User: The target is a primase-like DNA-binding domain-containing protein from Rhodovulum.

Target sequence: YREESDPVGAFLTESAIVTGAEADFIYSRELIEAFNFWLEDRGETRWGGRTVSNRLKQKASRWRHPHTGKSFIPAKRDATGYRGLRFTDEFAVRMADRRDHGGAGAPVAEPF

Starting antibody Fv, numbered sequentially along each chain: VH: QVQLVQSGAEVKKPGASVKVSCKASGYSSTNYFMNWVRQAPGQGLEWMGWIYPWFGFANYAQKVQGRVTMTADTSTSTAYMDLRSLRSDDTAVYYCARDTEEDEDTGHDHMAVWGQGTTVTVSS VL: DIVMTQTPLSLSVTPGQPASISCKSSQSSSSLKFPNNVYWYLQKPGQPPQLLIYEVSNRFSGVPDRFSGSGSGTDFTLKISRVEAEDVGIYYCMQAGKTDYTFGQGTKVEIK

Backbone model:
Amino acid sequence: YREESDPVGAFLTESAIVTGAEADFIYSRELIEAFNFWLEDRGETRWGGRTVSNRLKQKASRWRHPHTGKSFIPAKRDATGYRGLRFTDEFAVRMADRRDHGGAGAPVAEPF
Amino acid sequence: QVQLVQSGAEVKKPGASVKVSCKASGYSSTNYFMNWVRQAPGQGLEWMGWIYPWFGFANYAQKVQGRVTMTADTSTSTAYMDLRSLRSDDTAVYYCARDTEEDEDTGHDHMAVWGQGTTVTVSS
Amino acid sequence: DIVMTQTPLSLSVTPGQPASISCKSSQSSSSLKFPNNVYWYLQKPGQPPQLLIYEVSNRFSGVPDRFSGSGSGTDFTLKISRVEAEDVGIYYCMQAGKTDYTFGQGTKVEIK
């Protein structure tokens, strides 16, 4: 119910860690693809990148960790992304496994 | 659709400070990066940094770190660049330049919208 | 810091003829998380810069198809297949790095 009405929030709760640390950074492209992987893994239809991006910016502007006060914020490096956020180890492994089994030929450097 | 309008020309003495404004018009959110770029007379472009106005979080180019402060007033859709301890080689046209909101999932629209520029002259 | 070196610094072209501008990075764009982080801008006389090419080879909205970009590694090229009077100005490459964005020195294009 809440998960169905806020899939981006559910995704972040299940798949990411809000650290607030400068060293932790997820590119927007990576975060959007990760969300859509999470949807597909649940048997749901992918969202458009702009829709995901708008919802992520909404979360970043309003969300604070209830116990630590930590947040993630938009930032940019060689591309745009979010600072203070990383994937859980478990989710990162699941994404890497699917990418390797879905790809043809030799692997290339992953986007995250 | 977004237009950036900057403040007027400034003449300053060495050691002074200058504050340039950049107002966004049209549909605007606080969810964009505003860059500052300067161009000395007869010279190329030099990136100075960016600010994300909603959070007030900024990143400064190494060359100007310590002398520049970027701020924003989201209620007026205006970004500011304050450069202190001016030297004659700070004489330049200062541009604000914004990333677009379109296709942000790739990050490939860096500095697609530019202000008209603000001439700052530093002379003794 | 990345250094972007443009050649030539000045170019005089007969209308209707091609032009080619080279940009070399002191650091490979493929060492970055998203390796296609090179952009091309045109500054027409008396105007602010305008974006022409993003991510090496993609034309920005409204840019004529006589402009094309290519490159990889440290070597990038902007080509104008048939130079027109409106193409006069200074062309800059730019590389988005992880901390700083760096412009080349510029190439002035004039009509003979």
């Amino acid at each position: 119910y809440r998960e169905e009405s806020d899939p981006v929030g559910a995704f972040l709760t299940e798949s990411a860690i809000v650290t607030g640390a400068e060293a932790d950074f997820i590119y927007s492209r990576e975060l959007i693809e990760a969300f859509n992987f999470w949807l597909e893994d649940r048997g749901e239809t992918r969202w458009g990148g702009r829709t995901v991006s708008n919802r992520l910016k909404q979360k970043a502007s309003r969300w604070r960790h209830p116990h630590t006060g930590k947040s993630f914020i938009p930032a940019k490096r060689d591309a745009t992304g979010y600072r203070g956020l990383r994937f859980t180890d478990e989710f990162a492994v699941r994404m890497a496994d699917r990418r390797d089994h879905g790809g043809a030929g030799a692997p290339v450097a992953e986007p995250f | 659709q977004v237009q950036l309008v900057q403040s007027g020309a400034e003449v300053k003495k060495p050691g002074a400070s200058v504050k340039v404004s950049c107002k966004a018009s049209g549909y605007s959110s606080t969810n964009y990066f505003m860059n500052w770029v300067r161009q000395a007379p007869g010279q190329g472009l030099e990136w100075m940094g960016w600010i994300y106005p909603w959070f007030g979080f900024a990143n400064y180019a190494q060359k100007v770190q310590g002398r520049v402060t970027m701020t924003a007033d989201t209620s007026t859709s205006t970004a500011y660049m304050d450069l202190r301890s001016l030297r004659s080689d700070d004489t330049a046209v200062y541009y604000c330049a914004r990333d677009t909101e379109e296709d942000e999932d790739t990050g490939h629209d860096h500095m697609a919208v530019w202000g008209q520029g603000t001439t700052v002259t530093v002379s003794s | 810091d990345i250094v972007m070196t443009q050649t030539p610094l000045s170019l005089s072209v007969t209308p209707g003829q091609p032009a080619s501008i080279s940009c070399k990075s002191s650091q490979s764009s493929s060492s970055l998380k998203f390796p296609n982080n090179v952009y091309w801008y045109l500054q027409k006389p008396g105007q602010p810069p305008q974006l022409l090419i993003y991510e090496v080879s993609n034309r920005f909205s409204g840019v004529p198809d006589r402009f094309s970009g290519s490159g990889s590694g440290t070597d990038f090229t902007l080509k104008i297949s048939r130079v027109e009077a409106e193409d006069v100005g200074i062309y800059y490459c730019m590389q988005a790095g992880k901390t700083d964005y760096t412009f080349g020195q510029g190439t002035k294009v004039e009509i003979k």

Expert: Every structure and binding effect discussed here is predicted by computation, not measured.

User: The first round is heavy p.Asp99Gln in CDR-H3, where the aspartate forms a salt bridge with target Lys76. What happens?

Expert: Predicted affinity rises, and this becomes the parent sequence. Gln99 has no lasting contact, but heavy Asp105 gains a backbone hydrogen bond to target Ser53, and heavy Thr106 meets target Ile32 and Gly49. A shift of the loop may outweigh the lost charge pair.

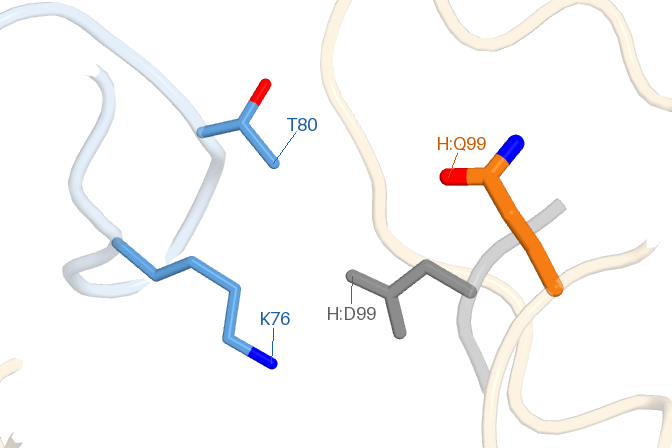
Heavy p.Asp99Gln near target Lys76 and Thr80, with the old side chain gray, the new one orange and target residues blue. In every panel, a dashed line is a polar contact in that particular model; only those that persist from model to model count as bonds in the text.

User: Heavy Trp54 in CDR-H2 rests against target Ser61. How does p.Trp54Leu fare?

Expert: It is computed to be unfavorable and is dropped. Leu54 loses the contact, and neighboring heavy Phe55 leaves target Ile73. Leucine is probably too small to reach the helix the indole covers.

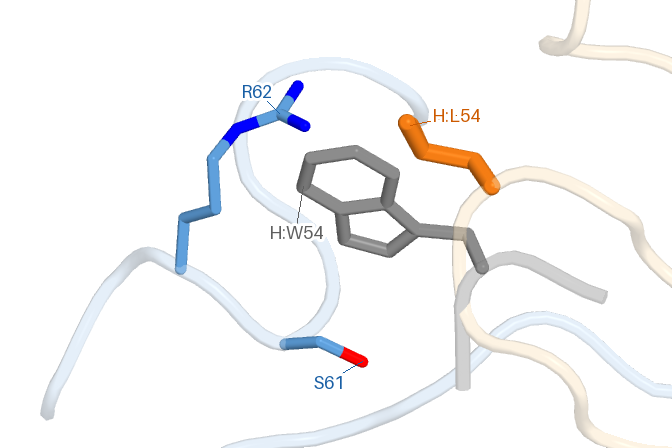
Heavy p.Trp54Leu with target Ser61 and Arg62.

User: What about heavy p.Tyr52Lys with light p.Lys98His? The tyrosine lies against target Pro74, while the lysine only grazes target Lys76, Arg77 and Asp78.

Expert: Predicted affinity falls sharply, with no reliable binding pose, so the parent sequence stays. Replacing a ring against proline with a flexible charge is plausibly costly, though neither mutation is isolated.

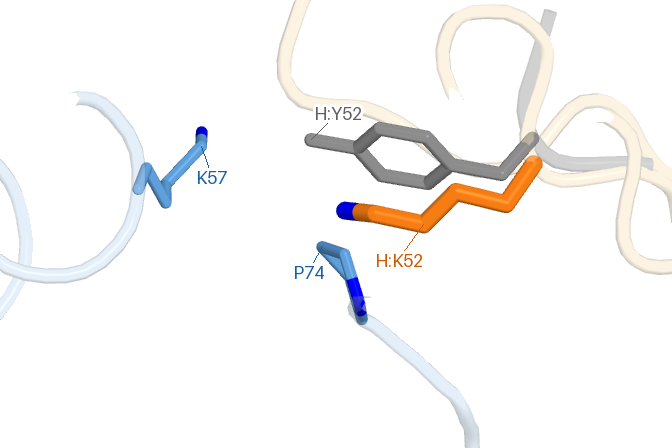
Heavy p.Tyr52Lys overlaid on the parent's pose, with target Lys57 and Pro74.

User: Next come heavy p.Glu102Leu and light p.Phe34Tyr. The glutamate has no regular partner. The CDR-L1 phenylalanine contacts target Tyr27, Arg29 and Ala79, with a backbone hydrogen bond to Asp78.

Expert: The pair is predicted to stabilize the complex, and both are carried forward. Tyr34 keeps those contacts and Leu102 brushes target Arg50, while heavy Asp105 loses its bond to target Ser53. These small changes do not explain the gain or show which mutation supplies it.

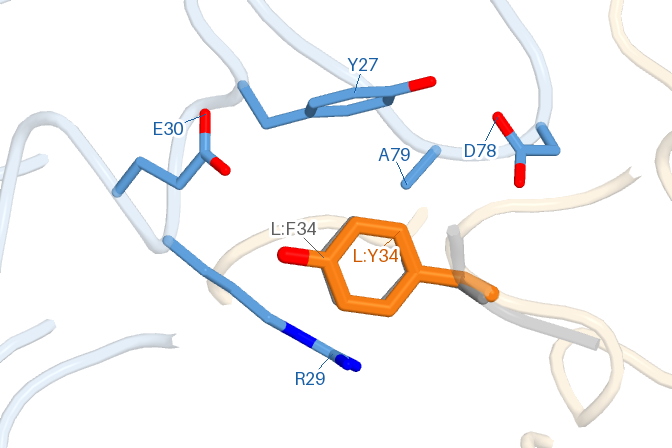
Light p.Phe34Tyr with target Tyr27, Arg29, Glu30, Asp78 and Ala79.

User: And light p.Lys33Leu with light p.Gly97Tyr? Lys33 leans on target Tyr27 and forms a salt bridge with target Glu30. Both positions use their backbones to hydrogen-bond to target Asp78.

Expert: They are computed to be strongly unfavorable and are discarded. No dependable pose emerges. Leucine cannot form the salt bridge, and tyrosine may crowd the close backbone approach that glycine allows.

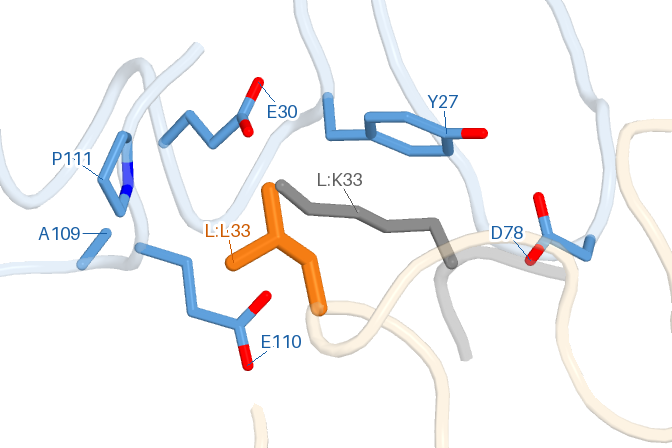
Light p.Lys33Leu overlaid on the parent's pose, with target Tyr27, Glu30 and Asp78.

User: Light Ala96 in CDR-L3 sits against target Asp78. What does p.Ala96Gly do?

Expert: Predicted affinity falls, leaving the parent sequence in place. Gly96 only skims Asp78, and heavy Asn35 and Asp109 lose contact with target Lys76, despite new CDR-H3 contacts elsewhere. The methyl group probably helps seat this target loop.

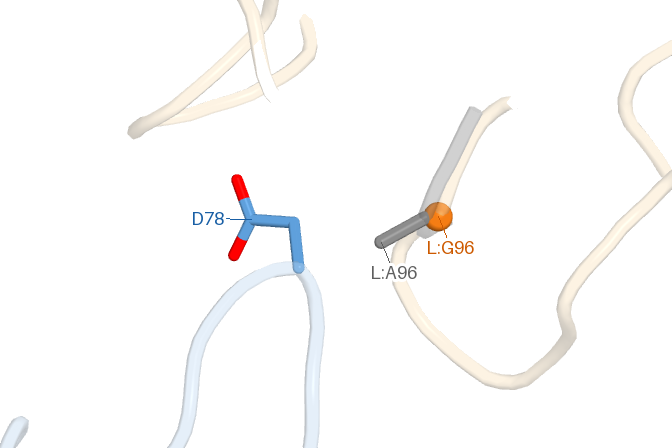
Light p.Ala96Gly with target Asp78.

User: Now light p.Ser29Pro joins light p.Lys33Leu. The serine has no settled contact, and the lysine engages target Tyr27, Glu30 and Asp78.

Expert: This is predicted to destabilize the complex greatly and is not kept. The pose is again uncertain. Suspicion falls on the recurring loss of Lys33, although proline could also distort CDR-L1.

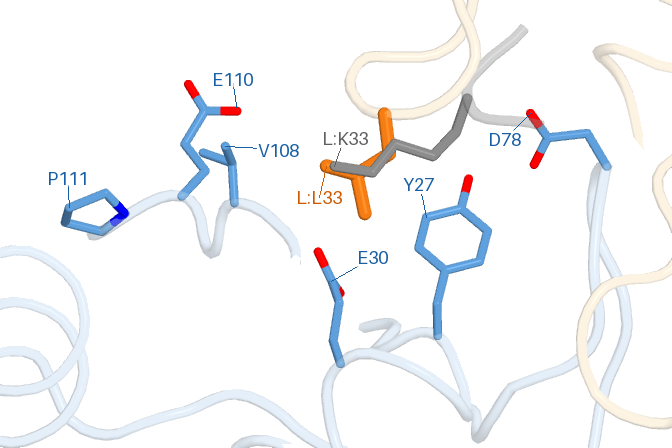
Light p.Lys33Leu with target Tyr27, Glu30 and Asp78.

User: In the current parent sequence, light Lys98 contacts target Asp78. What comes of p.Lys98Asn?

Expert: Predicted affinity is essentially unchanged, and lysine stays. Asn98 makes only glancing contact with target Tyr27, Lys76, Arg77 and Asp78, so a positive charge seems dispensable here.

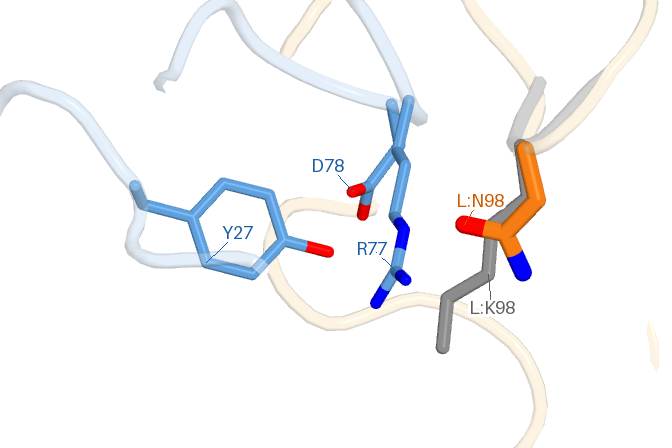
Light p.Lys98Asn with target Tyr27, Arg77 and Asp78.

User: How about heavy p.Phe33Tyr with light p.Thr99Gly? The CDR-H1 phenylalanine covers target Pro74, Ala75, Lys76 and Thr80, and the threonine has no persistent contact.

Expert: Predicted affinity drops steeply, no trustworthy pose is found, and the pair is set aside. An added hydroxyl may not fit where the ring is so closely surrounded, but this round cannot separate the mutations.

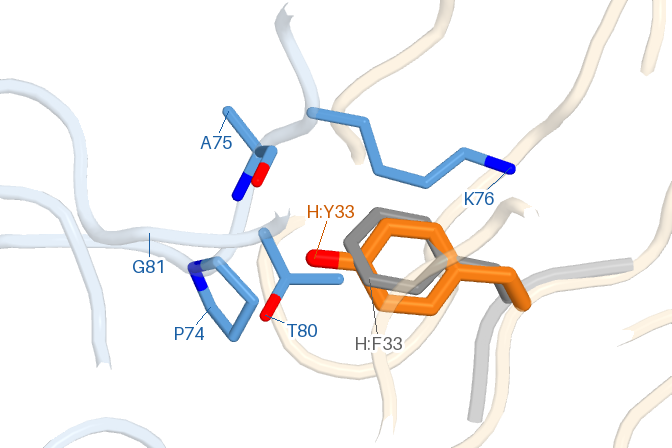
Heavy p.Phe33Tyr overlaid on the parent's pose, with target Pro74, Ala75, Lys76 and Thr80.

User: Take light p.Lys98Asp with light p.Tyr101Ser. The lysine touches target Asp78, while the tyrosine lies along target Lys76 and hydrogen-bonds to the Arg77 backbone.

Expert: The combination is computed to be highly unfavorable, with no convincing pose, and is dropped. Serine probably cannot match the tyrosine's reach. Aspartate could also repel target Asp78, a problem the tolerated asparagine would not have.

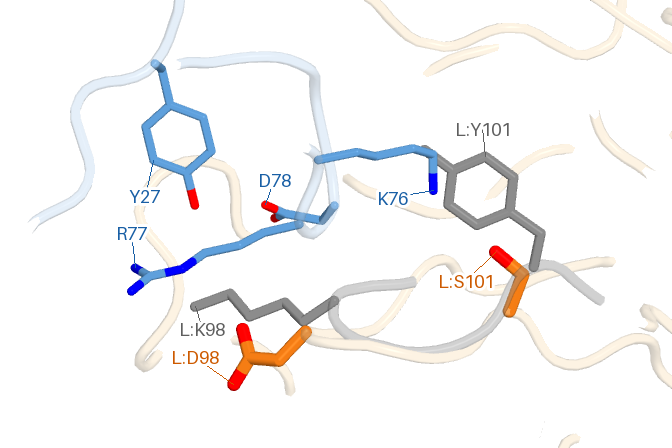
Light p.Lys98Asp and p.Tyr101Ser with target Tyr27, Lys76, Arg77 and Asp78.

User: Heavy Phe55 in CDR-H2 spans target Ala60, Ser61, Ile73 and Pro74. What is the effect of p.Phe55Val?

Expert: It is computed to be about neutral, so the parent sequence stands. Val55 keeps those contacts except Ala60, while heavy Trp54 slips off target Ser61. A smaller hydrophobic group apparently suffices in this setting.

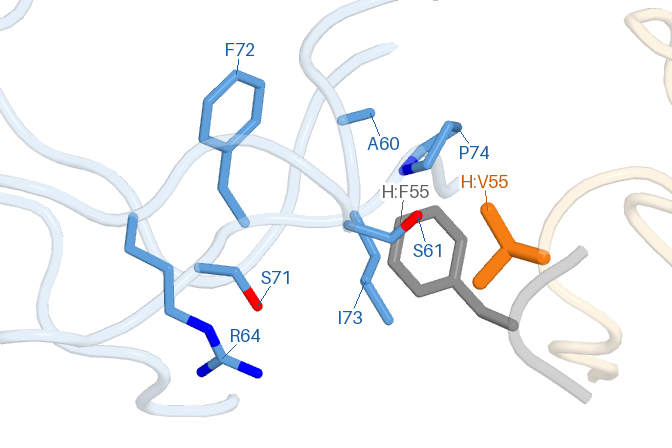
Heavy p.Phe55Val with target Ala60, Ser61, Ile73 and Pro74.

User: What about light p.Thr99Gly alone, replacing the CDR-L3 threonine that has no stable partner?

Expert: Predicted affinity rises, giving a new parent sequence. Gly99 forms a backbone-to-backbone hydrogen bond with target Arg77, perhaps because glycine lets the loop bend closer. Heavy Gln99 and Glu101 gain contacts with target Lys76 and Arg50, respectively, although heavy Asn35 loses its bond to Lys76. This points to heavy p.Phe33Tyr as the likely problem in the earlier pair.

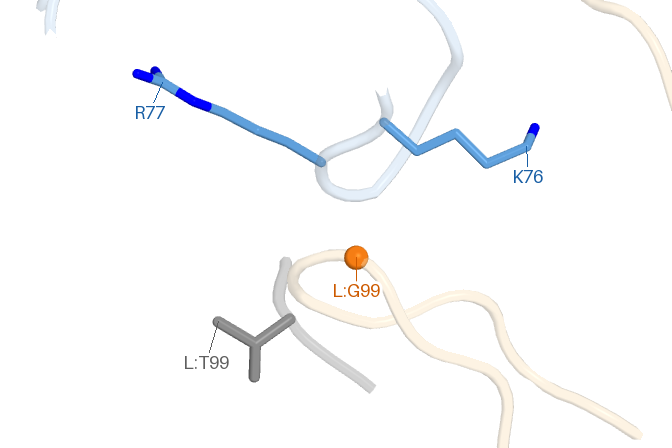
Light p.Thr99Gly with target Lys76 and Arg77.

User: Next is heavy p.Asn31Leu with heavy p.Phe55Val. Asn31 makes a backbone hydrogen bond to target Lys57, and Phe55 still covers target Ala60, Ser61, Ile73 and Pro74.

Expert: Together they are predicted to destabilize the complex severely, and neither is kept. Leu31 retains the bond and packs against target Lys57 and Gln58, but Val55 loses Ile73. Heavy Trp54 moves from target Ser61 to Arg62, and heavy Glu101 loses its salt bridge to target Arg50. Leucine may shift the fit, though valine's neutral result came from a different parent sequence.

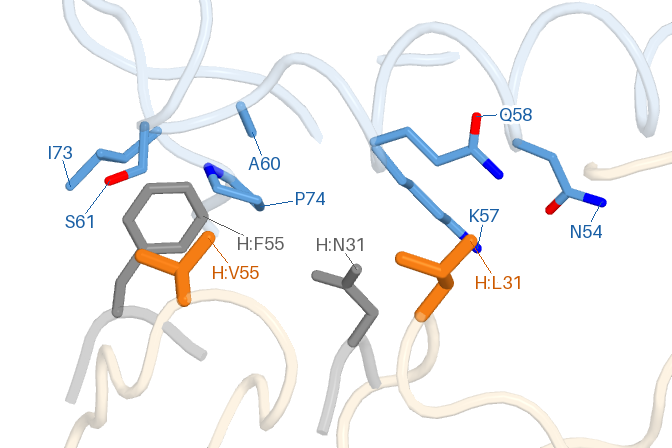
Heavy p.Asn31Leu and p.Phe55Val with target Lys57, Gln58, Ala60, Ser61, Ile73 and Pro74.

User: And heavy p.Gly107Ser with light p.Ala96Pro? The glycine just brushes target Arg29, and the alanine rests on target Asp78.

Expert: A large fall in predicted affinity leaves the parent sequence unchanged. Pro96 still meets Asp78, while Ser107 has no lasting contact. Other residues gain bonds to target Arg29 and Lys76, but heavy Gln99 and Glu101 lose packing against target Lys76 and Arg50. Either mutation could restrict its loop's shape.

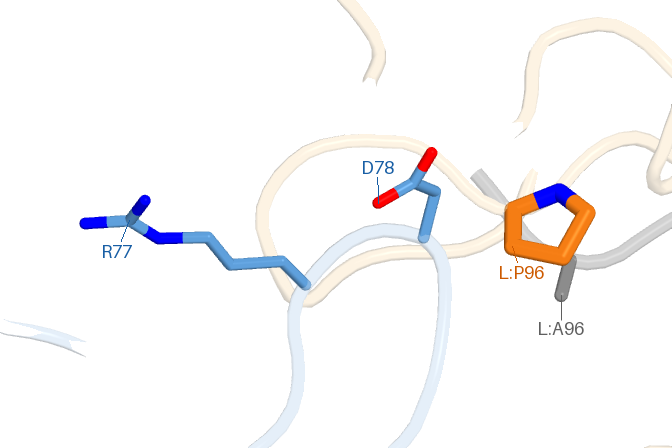
Light p.Ala96Pro with target Arg77 and Asp78.

User: How does heavy p.Tyr52Phe do with light p.Lys33Leu? The tyrosine contacts target Pro74. The lysine now touches target Tyr27 and keeps its backbone bond to Asp78.

Expert: They are computed to be very unfavorable, without a credible pose, and are discarded. Phenylalanine preserves the ring, so leucine is again the likelier cause, though the lost hydroxyl may matter too.

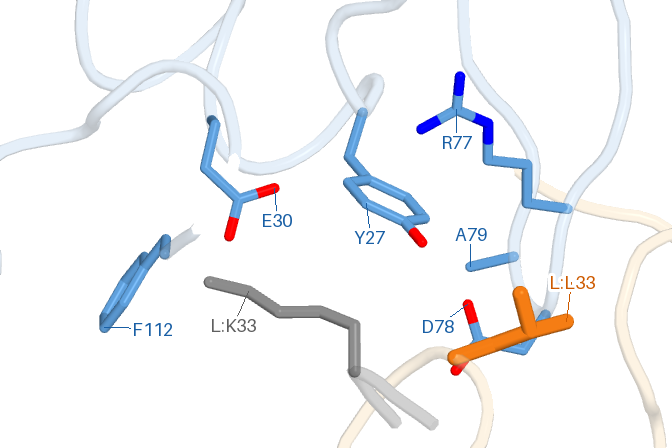
Light p.Lys33Leu overlaid on the parent's pose, with target Tyr27, Glu30 and Asp78.

User: Which design is best overall, and what does this target want?

Expert: The best carries heavy p.Asp99Gln and p.Glu102Leu with light p.Phe34Tyr and p.Thr99Gly. Its predicted affinity is far above the start's, and its interface is modelled confidently.

Final sequence: VH: QVQLVQSGAEVKKPGASVKVSCKASGYSSTNYFMNWVRQAPGQGLEWMGWIYPWFGFANYAQKVQGRVTMTADTSTSTAYMDLRSLRSDDTAVYYCARQTELDEDTGHDHMAVWGQGTTVTVSS VL: DIVMTQTPLSLSVTPGQPASISCKSSQSSSSLKYPNNVYWYLQKPGQPPQLLIYEVSNRFSGVPDRFSGSGSGTDFTLKISRVEAEDVGIYYCMQAGKGDYTFGQGTKVEIK

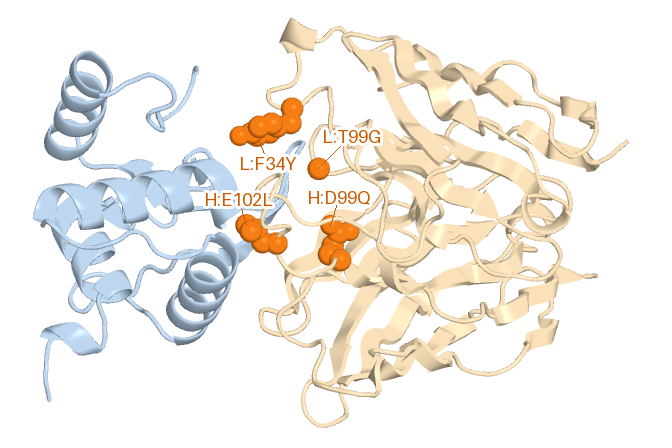
The final complex, with the target pale blue, the binder pale orange and mutated side chains as orange spheres.

The predictions favor a close fit around target Lys76, Arg77 and Asp78. Light Gly97 and Gly99 supply backbone hydrogen bonds, Ala96 adds a small packing group, and Tyr101 bonds to Lys76. Light Lys33 and Tyr34 cover target Tyr27, with the tyrosine also hydrogen-bonding to Glu30.

On the heavy chain, they favor rings at Phe33 and Tyr52 against target Pro74, and bulky Trp54 against Ser61. Acidic Glu101 and Asp109 pair with target Arg50 and Lys76, while neutral glutamine is preferred to aspartate at heavy position 99. Heavy position 55 and light position 98 show some tolerance.

The predictions argue against shrinking heavy Trp54 or light Ala96. Evidence from paired mutations also cautions against leucine at light position 33 or heavy position 31, tyrosine at heavy position 33, and removing the rings of heavy Tyr52 or light Tyr101.